The target is a type II toxin-antitoxin system VapC family toxin from a Chloroflexota bacterium.

Target sequence: MTAYIDSSAILAIEFREDGYQGVLDRIGEHEDIVASNLVEAEIRAATAREQRTFNQPLHSNITWIYTNRPLTNEFDRVLRVGYLRGADLWHVAVALYASPDPSQISFITLDTRQRNVARELGFQT

Starting antibody Fv, each chain numbered sequentially: VH: QVQLQESGPELVKPGASVKISCKASGYTFKYSDASWVKQSNGKSLEWIGIIDFLFLVANYNQKFKGKATLTVDQASSTAYMQLNSLTSEDSAVYYCVRTPWSSKKSFYWGQGTTLTVSS VL: DIVLTQSPSSIYASLGERVTLTCKASQDIDDYVNWFQQKPGKSPKTLIYRADNLMDGVPSRFSGGGSGQDYSLTISSLEFEDIGIYYCLQYYSAPWTFGGGTRLEIK

A model of the two together, with the target as the first chain:
Amino acid sequence: MTAYIDSSAILAIEFREDGYQGVLDRIGEHEDIVASNLVEAEIRAATAREQRTFNQPLHSNITWIYTNRPLTNEFDRVLRVGYLRGADLWHVAVALYASPDPSQISFITLDTRQRNVARELGFQT
Amino acid sequence: QVQLQESGPELVKPGASVKISCKASGYTFKYSDASWVKQSNGKSLEWIGIIDFLFLVANYNQKFKGKATLTVDQASSTAYMQLNSLTSEDSAVYYCVRTPWSSKKSFYWGQGTTLTVSS
Amino acid sequence: DIVLTQSPSSIYASLGERVTLTCKASQDIDDYVNWFQQKPGKSPKTLIYRADNLMDGVPSRFSGGGSGQDYSLTISSLEFEDIGIYYCLQYYSAPWTFGGGTRLEIK
Repeated sequence: MTAYIDSSAILAIEFREDGYQGVLDRIGEHEDIVASNLVEAEIRAATAREQRTFNQPLHSNITWIYTNRPLTNEFDRVLRVGYLRGADLWHVAVALYASPDPSQISFITLDTRQRNVARELGFQT
Repeated sequence: QVQLQESGPELVKPGASVKISCKASGYTFKYSDASWVKQSNGKSLEWIGIIDFLFLVANYNQKFKGKATLTVDQASSTAYMQLNSLTSEDSAVYYCVRTPWSSKKSFYWGQGTTLTVSS
Repeated sequence: DIVLTQSPSSIYASLGERVTLTCKASQDIDDYVNWFQQKPGKSPKTLIYRADNLMDGVPSRFSGGGSGQDYSLTISSLEFEDIGIYYCLQYYSAPWTFGGGTRLEIK
């Protein structure tokens, strides 16, 4: 089973904040971890905002998804189910892009609204 | 049958650095953390920090930032802690604590590494 | 930081007696608490993880309980080998913090 992780999940692990243990449980159940390349930008921005040293961590053991076309159709599918703001929408759309059958992917996030939208789309949550 | 082996006791001079290792056997550590704990005078316990084996992200207790550096070698299932600029206050027993990411699995303590800093 | 308050600080009890230790957290820690035992000159040994799960190889006379902010470790029938110091540890969020310990001795 493949897991798509979004930045909220990785940030929870990095900062070891409330909720991170649930993320660890979910990731530990999967053999493959995938993410959008937007994740690095989001992590670097959050780390800079918190005035923390960025650890050079994330390149191993994540398979990066690079899109080769606009995701107009994926955005439409997501937004028919529920509203997500830009970056949250992107992550769910990239997960759809990576596998048109959402039942093959676990979507791992700490954002409740994003998780509900992913569940309605058929992702494992 | 998880077993943790820390490197042996260290006697070092003030100002030096030391690197303590913690090697695990008995399961795959890809989805796990290594945490480090200092015990002073046989009683006072302090968490130093934690590093994961998947993303290699370290998180430190503010008290130990700049003192400790945590790294891992995924291939050998080994965690490392380097302590810099040693003083007599760094003399203690240092434990590694290895934790699978599943909350339904248990913590494992190393046997401890005694560090003595003296002139 | 989450403060863990252990009580009592010491217990003197007879063989076969039921012993209960408590650990109170300064906030809800969602059962992310472990209990470990440390004997003089030895490394810590985890007894209970995630509040109430018994570590493999730990005798069934040990049990954990509680929720939210209030947790306990119970030894149903004290044995001679149970002498030592018992600590609680929270790993709900960083930094990890420890209770002050409970020393258990036999009369």

All structures and outcomes here come from computer prediction, not from experiment.

## Candidate 1

Heavy I50 lies against target R16, heavy W101 against target L24 and I27, and light Y92 against target D18. What follows from heavy I50M/W101V with light Y92E?

The candidate scores far below the starting design and has no reliable pose. Valine probably covers less hydrophobic surface than tryptophan, while glutamate may repel target D18.

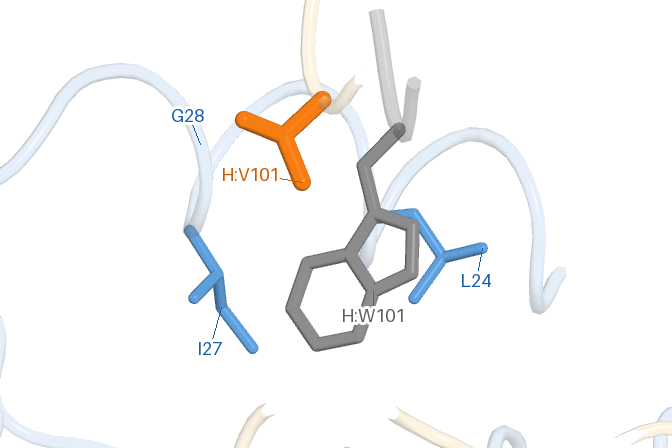
Heavy W101V laid onto the earlier pose by target L24, I27 and G28, with the old side chain gray, the new orange and the target blue. Here and below, any dashes link polar atoms that lie close in one sampled model; the discussion ignores those that don't recur across predictions.

## Candidate 2

Heavy D52 grazes target I13 and R16, heavy V57 touches target E14, heavy S102 grazes target D25, and light A94 hydrogen-bonds to target R16 through their backbones. How does heavy D52N/V57A/S102G with light A94V fare?

Predicted binding is improved, making this the working design. Heavy G102 forms a backbone hydrogen bond with target L24, and light V94 rests on target R16, though heavy S103 loses its bonds to target D25. Glycine may let the loop approach more closely, but no edit is isolated.

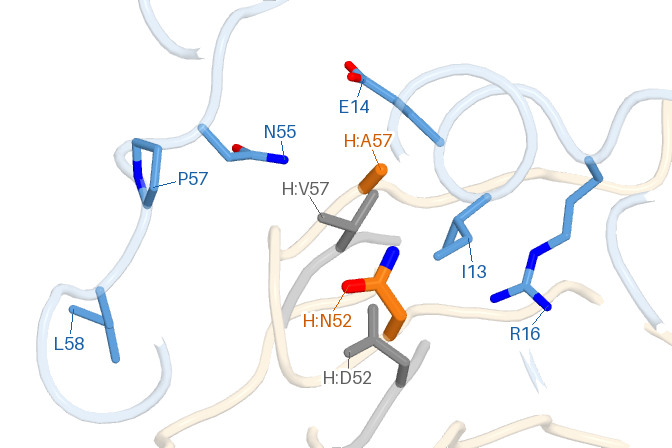
Heavy V57A and D52N amid target I13, E14, R16 and L58.

## Candidate 3

Heavy Y31 contacts target I27, I33 and the E31 backbone; heavy L56 skims target N55 and Q56. Heavy N59 meets target E14 and R16, and light Y32 meets target Q21. What about heavy Y31I/L56I/N59F with light Y32R?

This is predicted to destabilize the complex severely, leaving its arrangement uncertain. Neither isoleucine nor phenylalanine can make the side-chain hydrogen bonds of heavy Y31 and N59, a plausible cost.

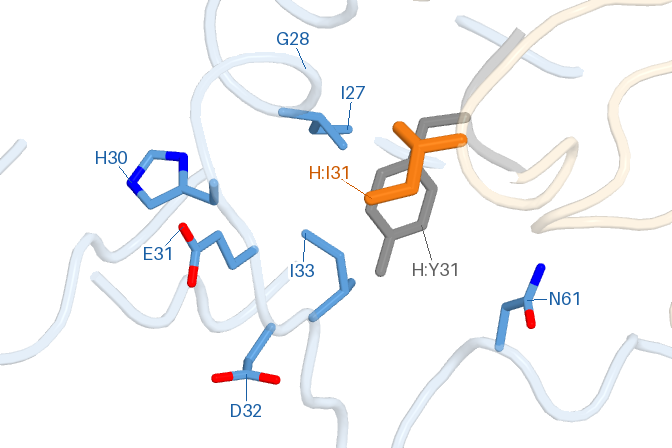
Heavy Y31I near target I27, H30, E31 and I33.

## Candidate 4

Heavy L54 touches target N61 and I62, whereas heavy S32 and P100 have no lasting target contact. What does heavy S32D/L54F/P100I do?

It is predicted to boost binding greatly and becomes the working design. Heavy F54 also reaches target I33, and its backbone bonds to target N61. The larger ring likely fills this hydrophobic patch better. The other edited residues remain out of contact but could reshape their loops.

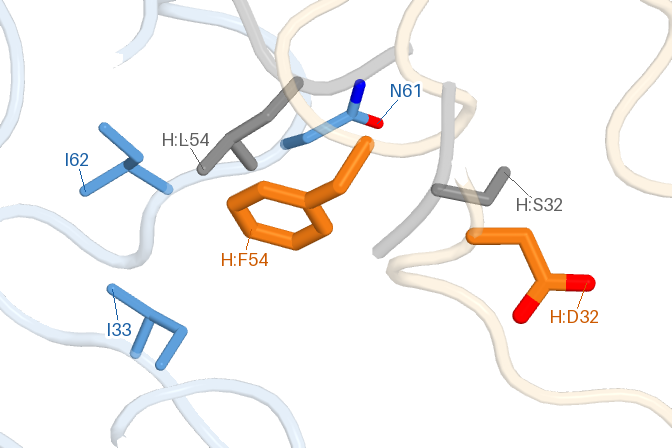
Heavy L54F and S32D with target I33, N61 and I62.

## Candidate 5

Heavy F54 spans target I33, N61 and I62. Target D25 now has a hydrogen bond to the heavy G102 backbone and a salt bridge to heavy K105. Where does heavy F54L/G102S/K105R land?

It scores far below the working design. Heavy L54 misses target I33, heavy S102 only brushes target D25, and heavy R105 makes no salt bridge. Undoing two earlier edits at once supports their value without separating them.

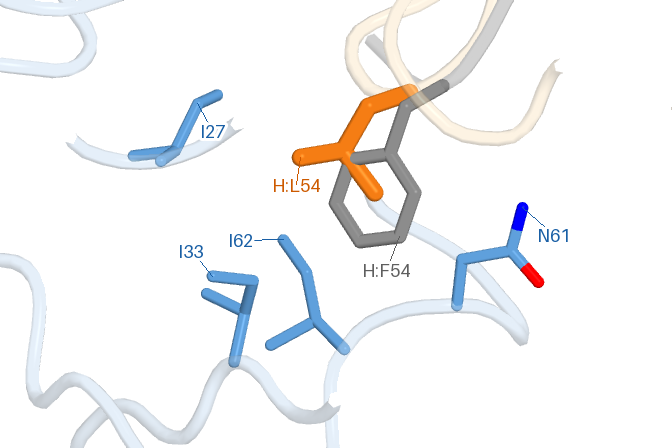
Heavy F54L beside target I27, I33, N61 and I62.

## Candidate 6

Heavy K105 pairs with target D25, heavy F107 has no stable contact, and the light Y92 backbone bonds to target Q21. What is the effect of heavy K105Q/F107W with light Y92D?

Predicted binding is essentially unchanged, so the working design stays. Heavy Q105 hydrogen-bonds to target D25, and light D92 keeps the backbone bond. Neither the lysine's charge nor the tyrosine's ring seems essential.

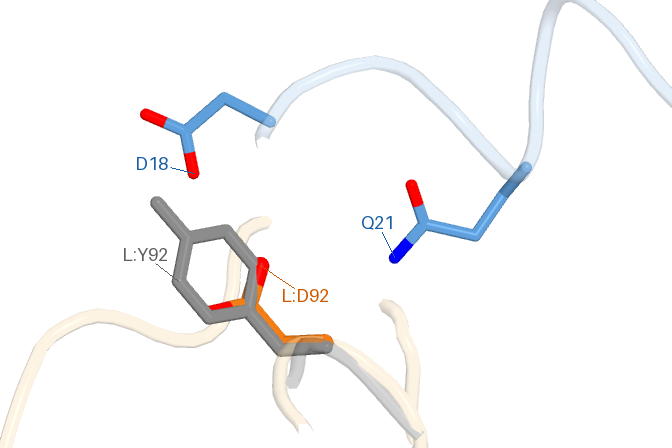
Light Y92D with target D18 and Q21.

## Candidate 7

Heavy G102 and S103 hydrogen-bond to target D25 and E29, respectively, and light Y32 leans on target Q21. How does heavy G102L/S103G with light Y32E compare?

Predicted binding is sharply reduced. Light E32 still touches target Q21, but both edited heavy residues lose their hydrogen bonds. Leucine may keep CDR-H3 from nestling against the target helix.

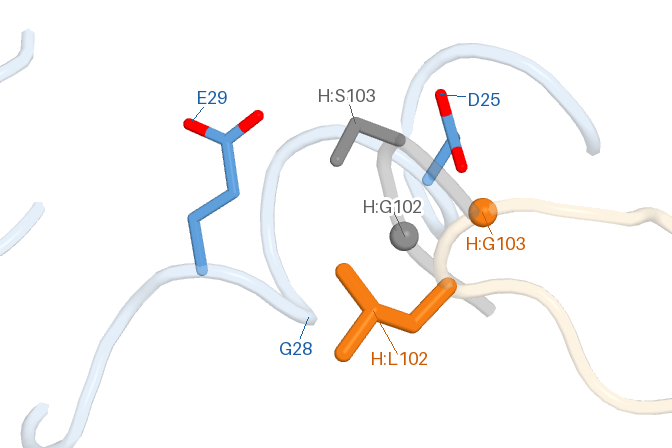
Heavy G102L and S103G by target D25, G28 and E29.

## Candidate 8

Heavy Y31 bonds to the target backbone at H30 and E31, heavy L56 touches target N55 and P57, heavy S103 bonds to target E29, and light Y91 engages target Y20 and Q21. What comes of heavy Y31L/L56D/S103N with light Y91L?

The candidate scores far lower, with no dependable placement. Leucine lacks the hydroxyl of heavy Y31, which may matter, although any of these edits could contribute.

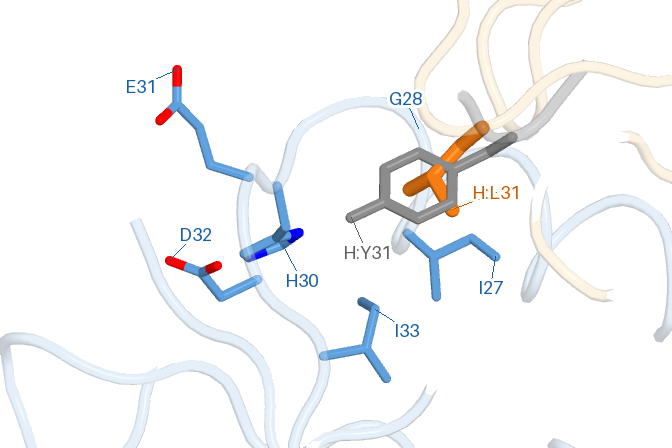
Heavy Y31L laid onto the earlier pose near target I27, H30, E31 and I33.

## Candidate 9

Heavy F55 sits among target I5, I13 and I27, heavy G102 bonds to target D25, and light Y32 touches target Q21. What happens with heavy F55L/G102D and light Y32N?

The edits are predicted to diminish binding greatly. Heavy L55 shifts to target I10, I13 and E14, while heavy D102 and light N32 hardly reach their partners. Leucine probably underfills the hydrophobic site, and aspartate may be repelled by target D25.

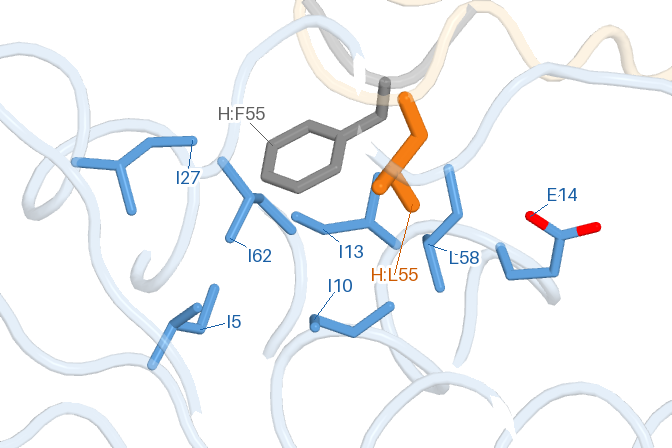
Heavy F55L among target I5, I10, I13, E14 and I27.

## Candidate 10

Heavy F29 has no persistent target contact, heavy S103 bonds to target E29, and heavy K105 pairs with target D25. How does heavy F29S/S103Q/K105Q rank?

It scores above the working design and replaces it. Heavy Q103 rests against target E29 without the former hydrogen bonds, and heavy Q105 both touches and bonds to target D25. These contacts do not clearly explain the gain, and heavy K105Q also appeared in the neutral candidate 6.

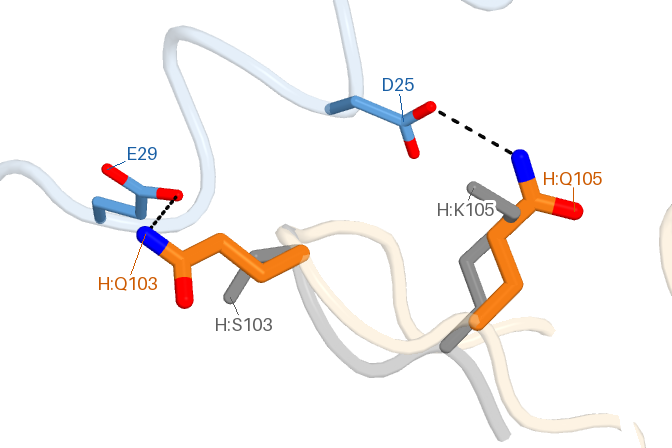
Heavy K105Q and S103Q facing target D25 and E29.

## Candidate 11

Heavy Y31 and F54 share target I33, with the tyrosine also bonding to the nearby target backbone; light Y32 meets target Q21. What results from heavy Y31I/F54E with light Y32R?

Predicted binding is much reduced. Light R32 retains target Q21, but heavy I31 loses the hydrogen bonds and heavy E54 keeps only target N61. Both abandon target I33, suggesting that this patch prefers aromatic cover.

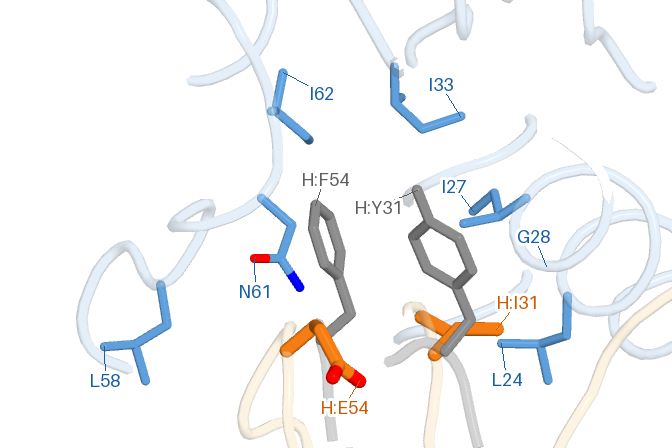
Heavy Y31I and F54E with target L24, I27, I33, N61 and I62.

## Candidate 12

Heavy N52 skims target R16 and L24, heavy F54 covers target I33 and I62, and light Y32 and V94 touch target Q21 and R16, respectively. What about heavy N52D/F54D with light Y32F/V94G?

The set is predicted to destabilize the complex strongly, and no trustworthy pose emerges. Aspartate probably suits the isoleucine patch poorly, and glycine removes the side chain resting on target R16.

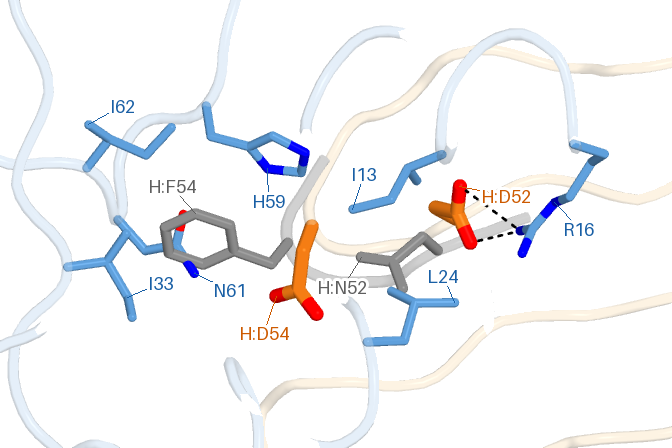
Heavy F54D and N52D with target R16, L24, I33 and I62.

## Candidate 13

Heavy Y31 contacts target I27, H30, E31 and I33, heavy N52 grazes target R16, and heavy G102 bonds to target D25. How does heavy Y31H/N52D/G102L do?

It falls far below the working design. Heavy D52 gains a salt bridge to target R16, but heavy D33 loses its own, so the acids may compete. Heavy H31 gives up target E31 and I33, and heavy L102 loses steady contact.

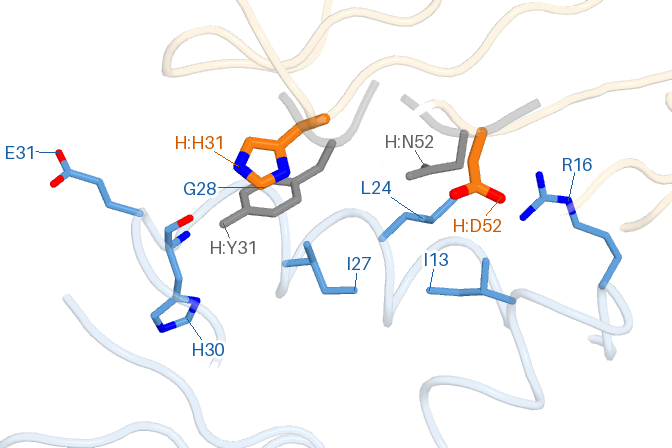
Heavy Y31H and N52D with target R16, I27, G28 and H30.

## Candidate 14

Heavy N52 and F53 lightly touch target R16 and N61, respectively, and the light Y92 backbone bonds to target Q21. What follows from heavy N52R/F53N with light Y92R?

Predicted binding is drastically reduced, and the pose is unresolved. Heavy R52 might crowd and repel target R16.

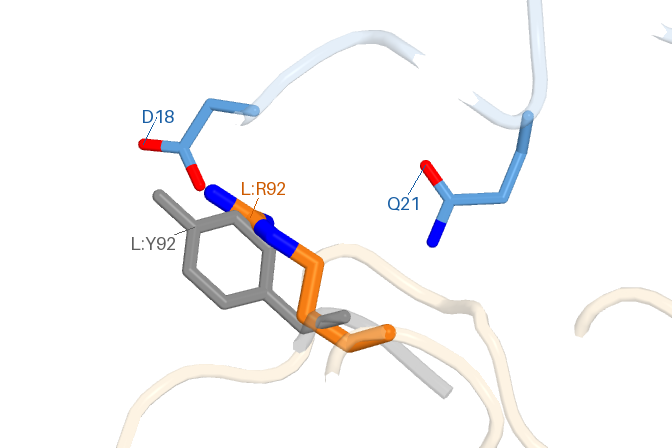
Light Y92R near target D18 and Q21.

## Candidate 15

Heavy D33 forms a salt bridge with target R16, heavy F53 brushes target N61, and light Y92 bonds to target Q21. Where does heavy D33P/F53V with light Y92R place?

It scores far below the working design, without a credible pose. Proline cannot form the salt bridge. This and candidate 14 both replace heavy F53 and add light R92, so those changes are also suspects.

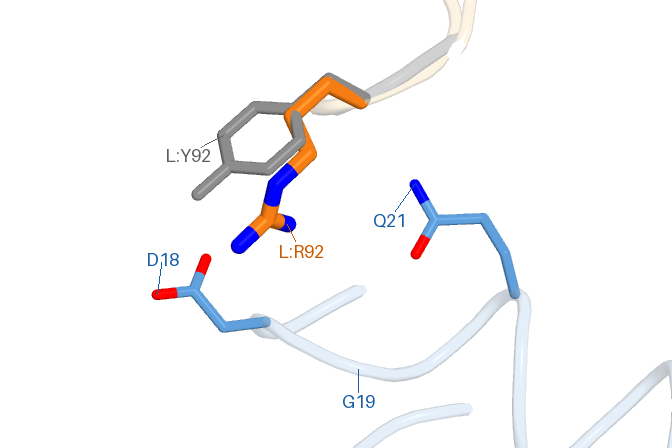
Light Y92R laid onto the earlier pose by target D18, G19 and Q21.

## Candidate 16

Heavy F55 contacts target I5, I13 and I27, heavy L56 lies on target P57, and heavy G102 bonds to target D25. What does heavy F55L/L56K/G102K bring?

It is predicted to diminish binding. Heavy K56 keeps target P57, but heavy L55 retains only I13 of the target isoleucines, and heavy K102 trades its hydrogen bond for contact with target G28. Leucine again seems too small.

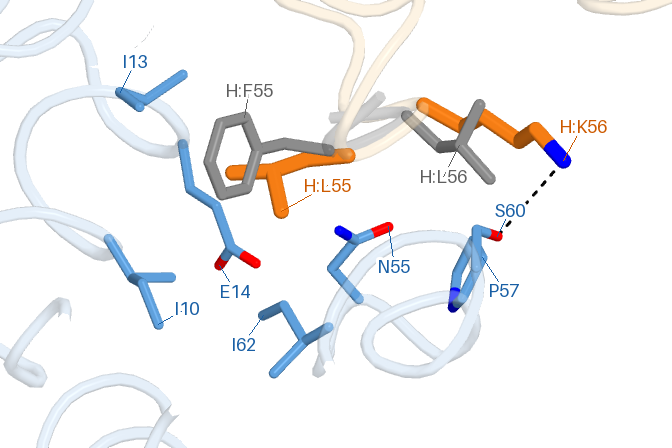
Heavy F55L and L56K with target I13, N55 and P57.

## Candidate 17

Heavy D33 pairs with target R16, heavy G102 bonds to target D25, heavy Q103 touches target E29, and light Y32 touches target Q21. How does heavy D33Y/G102P/Q103A with light Y32N turn out?

A large destabilization of the complex is predicted, with no convincing pose. Tyrosine removes the charge facing target R16, and proline, rigid and lacking a backbone NH, probably disrupts CDR-H3.

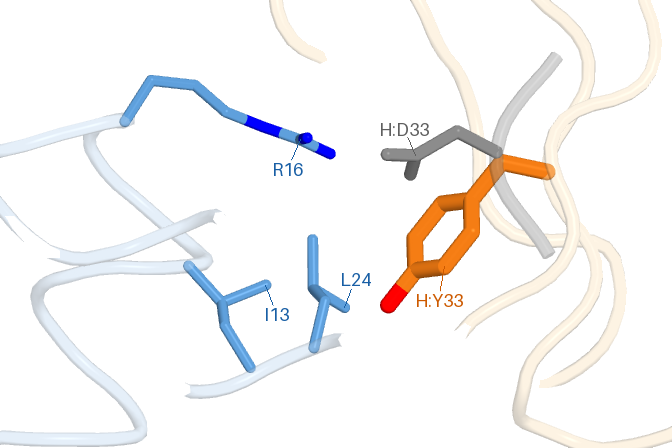
Heavy D33Y laid onto the earlier pose near target I13, R16 and L24.

## What the predictions favor

The best design is candidate 10, which also carries the edits of candidates 2 and 4. It scores far above the start and has a confidently modelled interface.

Final sequence: VH: QVQLQESGPELVKPGASVKISCKASGYTSKYDDASWVKQSNGKSLEWIGIINFFFLAANYNQKFKGKATLTVDQASSTAYMQLNSLTSEDSAVYYCVRTIWGQKQSFYWGQGTTLTVSS VL: DIVLTQSPSSIYASLGERVTLTCKASQDIDDYVNWFQQKPGKSPKTLIYRADNLMDGVPSRFSGGGSGQDYSLTISSLEFEDIGIYYCLQYYSVPWTFGGGTRLEIK

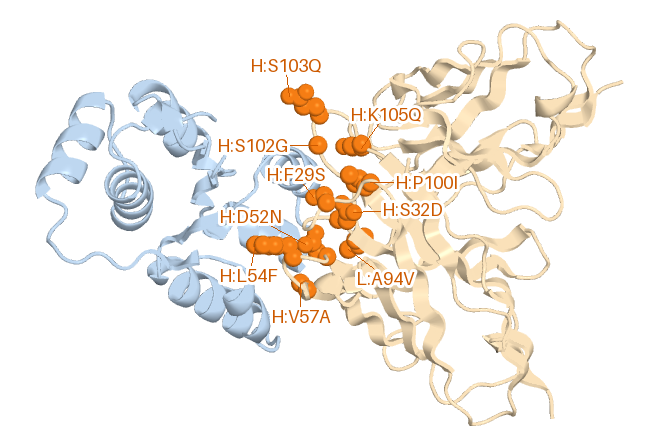
The final complex, with the target pale blue, the binder pale orange and side chains differing from the start as orange spheres.

Since edits came in groups, each preference is an inference. The predictions favor aromatic cover of the target's isoleucines: heavy F55 on I5, I13 and I27, heavy F54 on I33 and I62, and heavy Y31 on I27 and I33, with hydrogen bonds to the target backbone at H30 and E31.

Along the helix, they favor heavy W101 over target Y20 and L24, and glycine at heavy 102 beside target D25. Glutamines at heavy 103 and 105 suit target E29 and D25. Light Y32 and the backbones of light Y91 and Y92 hold target Q21. Target R16 appears best served by the acidic heavy D33, with neutral asparagine at heavy 52 and packing from heavy I50, heavy N59 and light V94.

The modelled results argue against shrinking the aromatic side chains, placing acids at heavy 54, adding a side chain at heavy 102, or removing the acid at heavy 33.